The starting design is a 64-residue helical minibinder set against ChsH2, a rubredoxin-like zinc ribbon domain-containing protein.

Target: MVSLPAYRCTGCGTVSQPRRARCRQCGRTDVEQVELRRGKLLTFTRVTATRPGYPSPMILCLAEFEYGVKLVAQVDDASPELEMEVRPKVLGARAERTDQPADVVLVRSPPAGDL

Starting design: QNEYSKLATFPSPKSKKKFAKFFREEARERERDRERVIDELSPFFRPGKAGRKLAQLFLDLVLQ

Predicted complex (target, then binder):
């Protein structure tokens, strides 16, 4: 499944995205990679200036993922709703790196298996 | 400056404030993180200097 990496400090458990040179909490440098798989859309905006080849306007959101990680990303949904569940999808056929929020789009998760 | 308010529209003032809170907290955690916020936003807009300019305008819009 597609996921976005985040980085947990092995000393205190603080998670960051992107990777930081030092943990903001304890100053240690040792991290382990964890995966962000599902998030909640906190807010969004419609932006009229978009990259070539992408729809205009684009939907940009603030979303909260596992470990309390918040990040900004593009949403591929024409009618985003506050608090909707989202998950990352690779932007384009295959990105060489998927470690940045700009390398993925978020899509609305289907309802859990009761559909 | 008001012309740049057309760069993005928000569904409510509360939605804009949530972005503003996030960016202020991000900047506070690291000295001079405005440039890093701009660098993180720039790829969403366009490549190169045009993307950075749009990211700066977007950040200014959000924080006003």
């Amino acid at each position: 499944m597609v996921s976005l990496p985040a980085y947990r400090c092995t000393g205190c458990g603080t998670v960051s995205q992107p990777r930081r040179a030092r943990c903001r909490q304890c100053g240690r440098t040792d991290v382990e990679q964890v995966e962000l798989r599902r998030g909640k859309l906190l807010t969004f905006t419609r932006v009229t200036a978009t990259r070539p080849g992408y729809p205009s306007p684009m939907i940009l959101c603030l979303a909260e993922f596992e470990y309390g990680v918040k990040l900004v990303a593009q949403v591929d949904d024409a009618s985003p709703e506050l608090e909707m569940e989202v998950r990352p999808k690779v932007l384009g056929a295959r990105a060489e790196r998927t470690d940045q929020p700009a390398d993925v789009v978020l899509v609305r998760s289907p309802p859990a298996g009761d559909l | 400056q008001n012309e740049y308010s057309k760069l993005a529209t928000f569904p409510s003032p509360k939605s804009k404030k949530k972005f503003a809170k996030f960016f202020r907290e991000e900047a506070r955690e690291r000295e001079r993180d405005r440039e890093r916020v701009i660098d993180e936003l720039s790829p969403f807009f366009r490549p190169g200097k045009a993307g950075r300019k749009l990211a700066q305008l977007f950040l200014d819009l959000v924080l006003q």

Binder residues 6 to 11 run alongside target residues 44 to 49, held by backbone hydrogen bonds. The binder's Phe19, Phe22, Phe23, Phe44, Phe45 and Phe58 rest on the target's strands, while its Glu29 and Arg30 face a loop carrying the target's Arg20 and Arg24. All structures and outcomes here are computed, not measured.

## Binder Arg30 and Phe45

Is there any binding benefit from glutamate in place of Arg30 and tyrosine in place of Phe45? Arg30 lies against the like-charged target Arg20, while Phe45 touches target Val47 and shares a backbone hydrogen bond with target Arg51.

None: the pair is a predicted liability. The binder shifts, Glu30 only grazes target Arg20, and Tyr45 finds no stable contact. The added hydroxyl may suit this nonpolar spot poorly, though either change could be responsible.

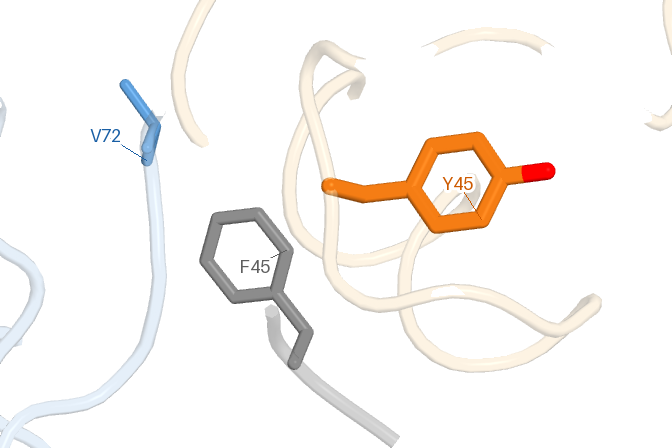
Tyrosine (orange) in place of Phe45 (gray) near target Val72 (blue), with the old binder overlaid on the new pose. The close-ups each come from a single predicted structure, whose polar contacts are dashed; only those that persist from model to model count as bonds in the text.

## Binder Lys18 and Leu41

What do tyrosine in place of Lys18 and isoleucine in place of Leu41 do to affinity? Lys18 hydrogen-bonds to the backbone of target Leu42 and touches target Thr43; Leu41 brushes target Val72.

They lower it, by prediction. Tyr18 leans on target Leu42 and Thr43 without the hydrogen bond, and Ile41 has no lasting contact. The extra packing may not repay the lost bond.

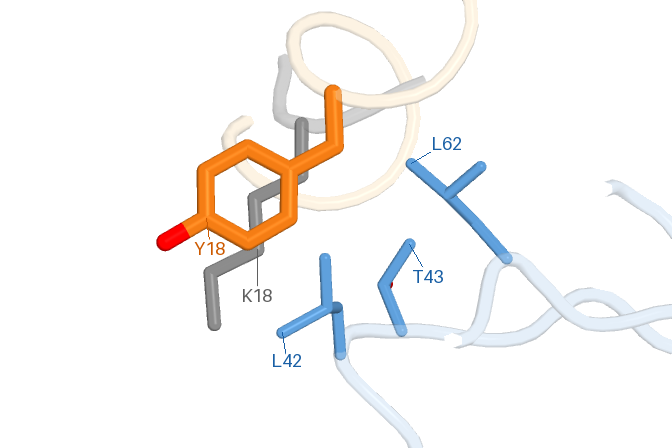
Tyrosine in place of Lys18, with target Leu42, Thr43 and Leu62.

## Binder Leu7 and Phe58

Could asparagine in place of Leu7 and histidine in place of Phe58 strengthen binding? Leu7 makes backbone hydrogen bonds with target Thr48 and touches target Ala49; Phe58 rests on target Thr45 and Leu60.

No, predicted binding falls sharply, and no reliable placement emerges. Both changes make hydrophobic side chains polar, which could weaken the interface or the binder's own fold.

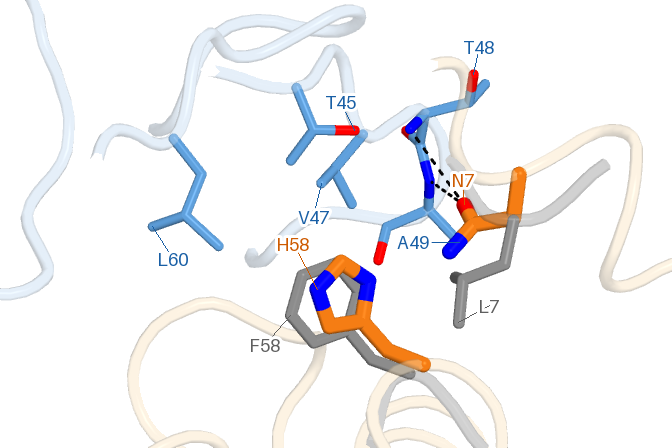
Asparagine and histidine in place of Leu7 and Phe58, with target Thr45, Val47, Thr48, Ala49 and Leu60.

## Binder Ala8 and Phe19

Does binding gain from serine in place of Ala8 and valine in place of Phe19? Ala8 touches target Val47, and Phe19 spans target Thr43, Phe44, Thr45, Cys61 and Leu62.

No, the predicted loss is large, and the binder's position becomes uncertain. Valine is probably too small to cover the ring's patch, although the serine may contribute.

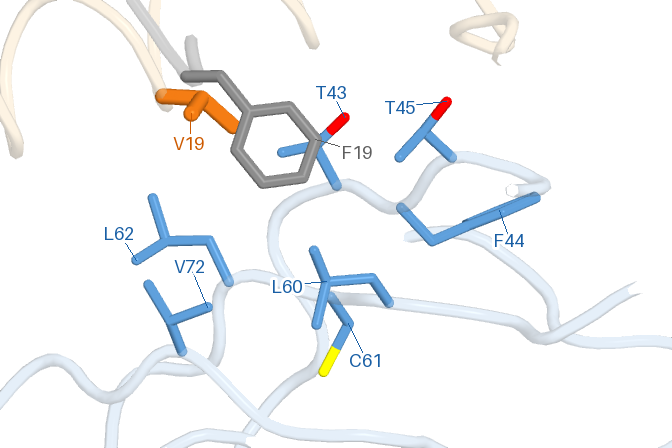
Valine in place of Phe19, with target residues 43 to 45, 60 to 62 and Val72.

## Binder Ala8, Lys18 and Phe45

How does affinity respond to tyrosine in place of Ala8, glutamate in place of Lys18 and aspartate in place of Phe45? Ala8 and Phe45 flank target Val47, and Lys18 bonds to target Leu42.

Modelled affinity drops steeply, with no trustworthy pose. Tyrosine may crowd the site, glutamate cannot donate lysine's hydrogen bond, and aspartate brings charge to a nonpolar surface. Their shares cannot be separated.

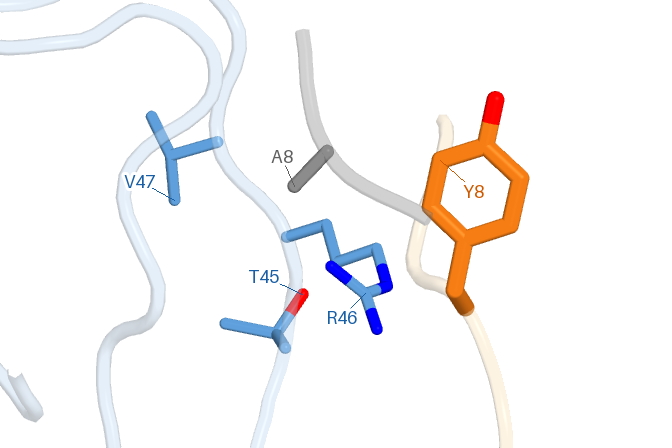
Tyrosine in place of Ala8, overlaid on the earlier pose beside target Thr45, Arg46 and Val47.

## Binder Phe44 and Phe45

Could arginine in place of both Phe44 and Phe45 boost binding? Phe44 nestles among target Met58, Leu60, Val72, Ala73, Pro101 and Ala102, while Phe45 meets target Val47 and Arg51.

No, predicted binding stays about level, and the start remains the running best. Neither arginine holds onto the target. The binder moves, bringing its Phe19 onto target Val72 and its Phe22 onto target Leu71. That may compensate, but the contacts do not fully explain so mild a result.

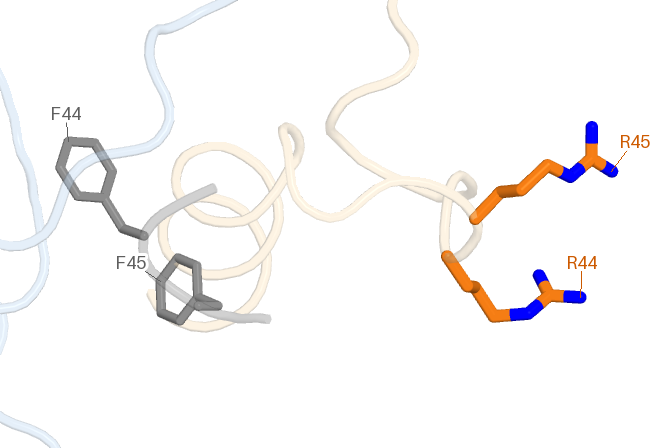
Arginines in place of Phe44 and Phe45, with the old binder overlaid on the new pose and no target residue close enough to draw.

## Binder Lys18, Glu40 and Phe44

Is anything gained from leucine in place of Lys18, isoleucine in place of Glu40 and valine in place of Phe44? Lys18 bonds to target Leu42, Glu40 skims target Pro18, and Phe44 covers the patch around target Leu60 and Val72.

No, binding is predicted to weaken. Ile40 settles on target Pro18, but Leu18 keeps only target Thr43. Val44 touches target Ala73 and Ala102 and makes a backbone hydrogen bond to target Gln74, leaving much of the patch. The lost coverage and lysine bond plausibly outweigh the gains.

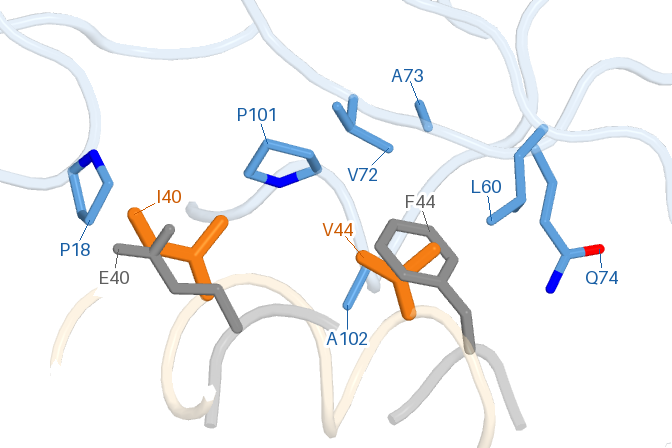
Valine and isoleucine in place of Phe44 and Glu40, with target Pro18, Leu60, residues 72 to 74, Pro101 and Ala102.

## Binder Phe19, Leu41 and Pro43

What happens to affinity with histidine in place of Phe19, valine in place of Leu41 and glutamine in place of Pro43? Phe19 lies across the target's strands, Leu41 grazes target Val72, and Pro43 touches target Ala102 and bonds through its backbone to target Arg51.

Computed affinity falls a long way, and no dependable complex forms. Histidine keeps a ring but may be too polar here; the other changes also remain suspects.

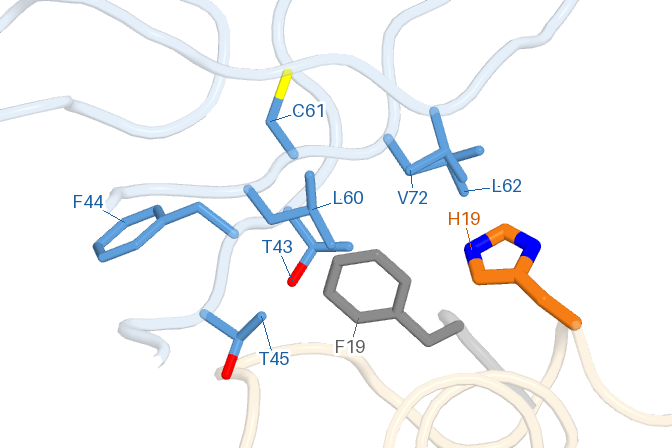
Histidine in place of Phe19, overlaid on the earlier pose with target residues 43 to 45, 60 to 62 and Val72.

## Binder Ser15 and Arg46

Could aspartate in place of Ser15 and glycine in place of Arg46 tighten binding? Ser15 hydrogen-bonds to target Thr43, and Arg46 lightly touches target Thr50 and Arg51.

Yes, predicted binding improves, and this design becomes the running best. Asp15 both bonds to and rests against target Thr43, while Gly46 just brushes target Arg51. The binder's Leu7 gains a backbone bond with target Ala49, and its Phe45 reaches target Leu60. A snugger fit at Thr43 or less positive charge near Arg51 could explain it.

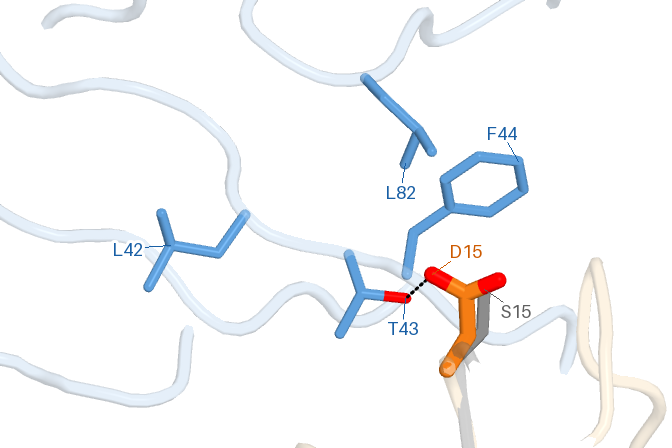
Aspartate in place of Ser15, with target Leu42, Thr43, Phe44 and Leu82.

## Binder Asp33 and Leu54

Is there a benefit from glutamate in place of Asp33 and isoleucine in place of Leu54? Asp33 has no regular target partner, and Leu54 now lies on target Thr50 and Arg51.

None: predicted binding declines. Glu33 is also unpartnered, and Ile54 moves to target Ala49. Isoleucine's branch near the backbone may fit this helix position less well.

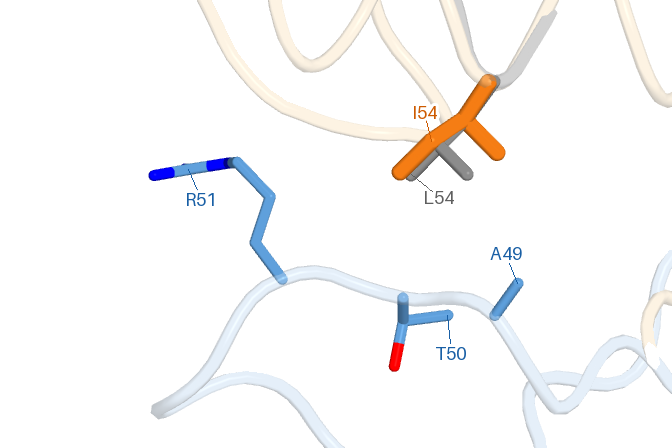
Isoleucine in place of Leu54, with target Ala49, Thr50 and Arg51.

## Binder Lys6, Glu29 and Lys53

What do asparagine in place of Lys6, aspartate in place of Glu29 and glutamate in place of Lys53 do to affinity? Lys6 bonds through its backbone to target Thr48. Glu29 forms a salt bridge with target Arg24 and a backbone bond to target Arg20, while Lys53 has no consistent contact.

They raise predicted affinity, and all carry into the new running best. Asn6 keeps the backbone bond, Asp29 merely rests on target Arg24, and Glu53 stays free. The contacts do not explain the gain; a more negative binder may suit this arginine-rich surface.

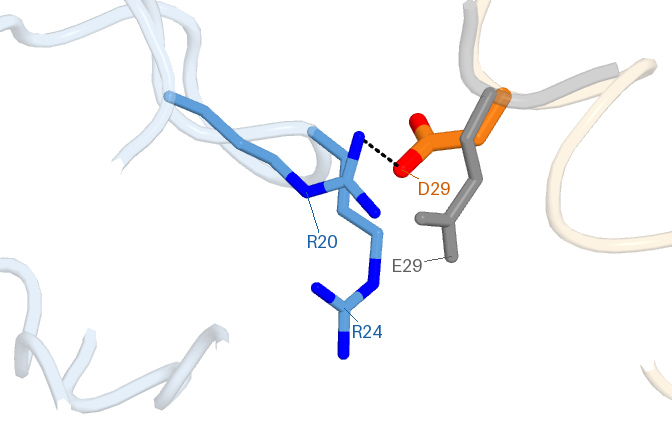
Aspartate in place of Glu29, with target Arg20 and Arg24.

## Binder Arg30 and Asp33

Could serine in place of Arg30 and glutamate in place of Asp33 improve binding? Arg30 still sits against target Arg20, and Asp33 remains unpartnered.

Yes, binding is expected to rise, making this the running best. Ser30 leaves the target alone, while the binder's Glu33 and Glu26 form salt bridges in the target's Arg20 and Arg24 loop. Glu33 found no partner while Arg30 was present, so removing that positive charge may open the way.

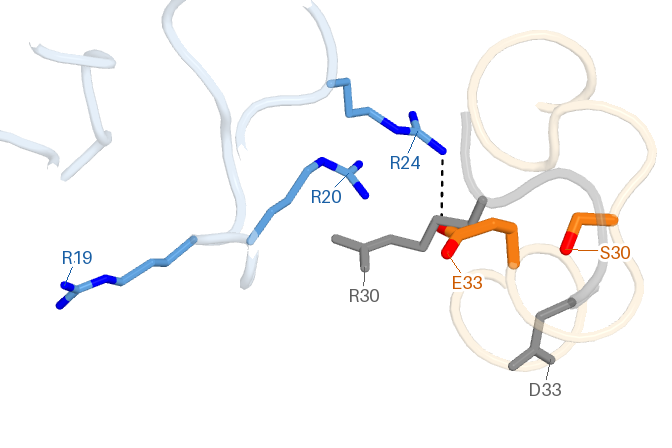
Glutamate and serine in place of Asp33 and Arg30, with target Arg19, Arg20 and Arg24.

## Binder Lys18, Phe19 and Glu26

Does binding profit from leucine in place of Lys18, glutamine in place of Phe19 and arginine in place of Glu26? Lys18 bonds to target Leu42, Phe19 covers the strands beside it, and Glu26 pairs with target Arg20 and Arg24.

No, the predicted penalty is severe, and the binder cannot be placed with confidence. Losing a hydrogen bond, losing a ring and reversing a paired charge could each contribute.

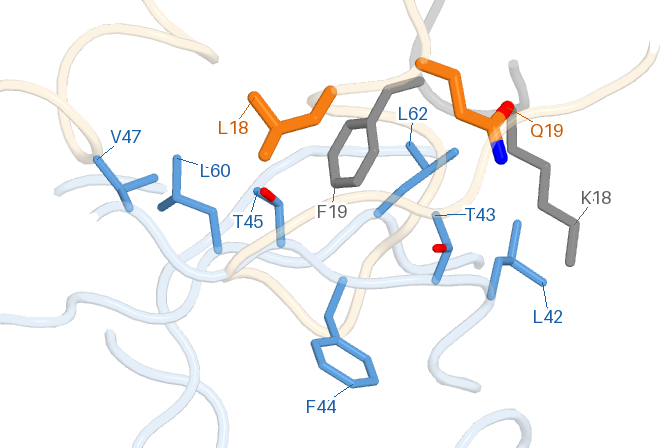
Glutamine and leucine in place of Phe19 and Lys18, overlaid on the earlier pose with target residues 42 to 45, Val47, Leu60 and Leu62.

## Binder Pro43 and Gly46

Where does affinity go with isoleucine in place of Pro43 and asparagine in place of Gly46? Pro43 touches target Ala102, and Gly46 skims target Arg51 and Tyr54.

It goes down in the prediction. Ile43 keeps the Ala102 contact and Asn46 grazes target residues 50 to 52, but the binder's Glu26 and Glu33 lose their salt bridges to target Arg24, which its Asp29 takes up. Proline and glycine may shape the backbone in ways that position these distant contacts.

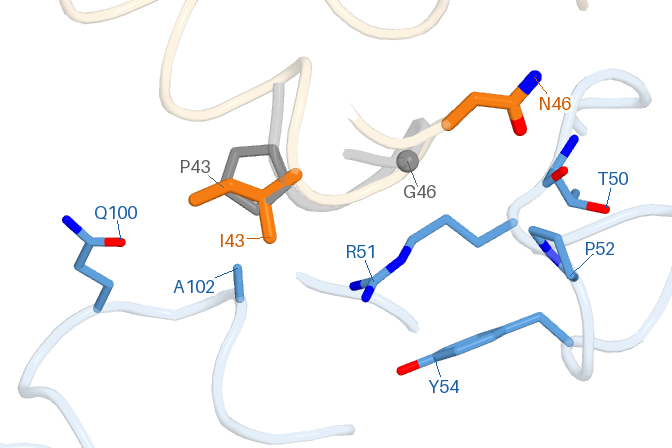
Isoleucine and asparagine in place of Pro43 and Gly46, with target residues 50 to 52, Tyr54, Gln100 and Ala102.

## Binder Phe10, Phe45 and Pro47

Could glutamine in place of Phe10, leucine in place of Phe45 and methionine in place of Pro47 boost binding? Phe10 rests on target Thr45, Phe45 on target Val47, Met58 and Leu60, and Pro47 on target Arg51 and Tyr54.

No, modelled binding is much weaker. Each new side chain makes only glancing contact, and the binder's Asn6 and Leu7 lose their bonds to target Thr48. The original rings probably help hold that stretch of backbone in place.

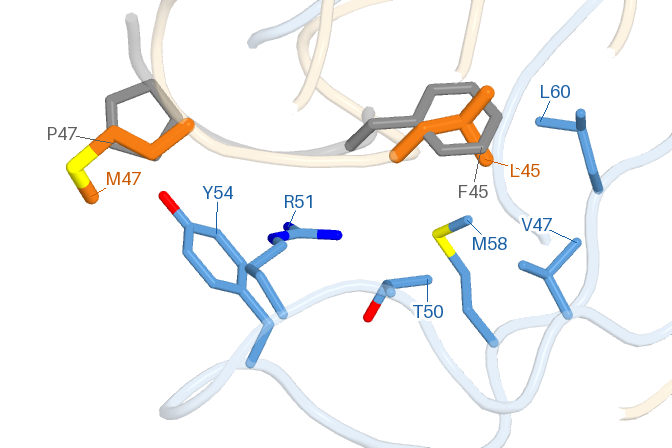
Leucine and methionine in place of Phe45 and Pro47, with target Val47, Thr50, Arg51, Tyr54, Met58 and Leu60.

## Binder Phe19 and Phe44

Is there any advantage to aspartate in place of Phe19 and valine in place of Phe44? Phe19 reaches from target Thr43 to Leu62, and Phe44 fills the patch around target Leu60 and Val72.

None: predicted binding suffers heavily, and the pose is unresolved. An earlier design with Val44 still docked, which points toward the charge at position 19, though the backgrounds differ.

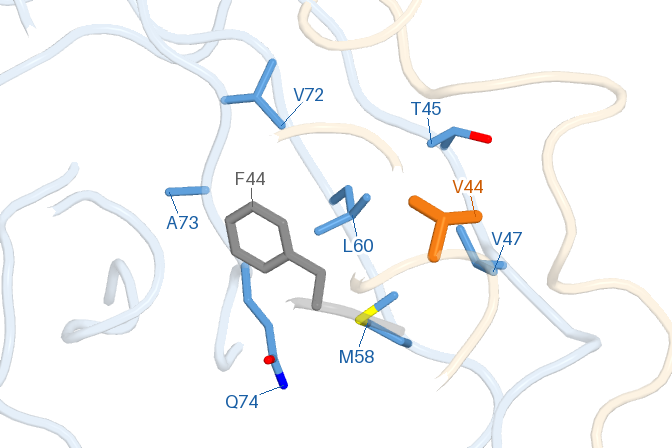
Valine in place of Phe44, overlaid on the earlier pose with target Thr45, Val47, Met58, Leu60 and residues 72 to 74.

## What the target wants

The best design overall carries Asn6, Asp15, Asp29, Ser30, Glu33, Gly46 and Glu53. Its interface is confidently modelled, and its predicted binding is far better than the start's.

Final design: QNEYSNLATFPSPKDKKKFAKFFREEARDSERERERVIDELSPFFGPGKAGRELAQLFLDLVLQ

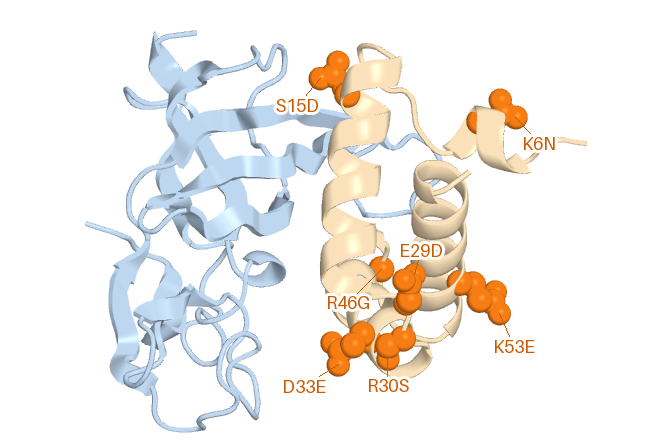
The final complex, with the target pale blue, the binder pale orange and side chains that differ from the start as orange spheres.

The predictions favor keeping binder residues 6 to 9 hydrogen-bonded along target residues 45 to 48, with large hydrophobic side chains covering the nearby strands. Phe19 has the strongest case: every design replacing it fares far worse, though always with other changes. Phenylalanines at 10, 44, 45 and 58 and leucines at 7 and 54 also look worth keeping, although the shifted design with arginines at 44 and 45 holds level.

Around that core, the predictions favor binder Lys18 for the backbone of target Leu42, Asp15 for target Thr43, and Pro43, Gly46 and Pro47 at the interface's edge. Glutamates at binder positions 26 and 33, with a small neutral residue at 30, suit the target's Arg20 and Arg24. The changes to avoid are smaller or polar side chains at position 19, loss of the backbone pairing, and added positive charge facing the target's arginines.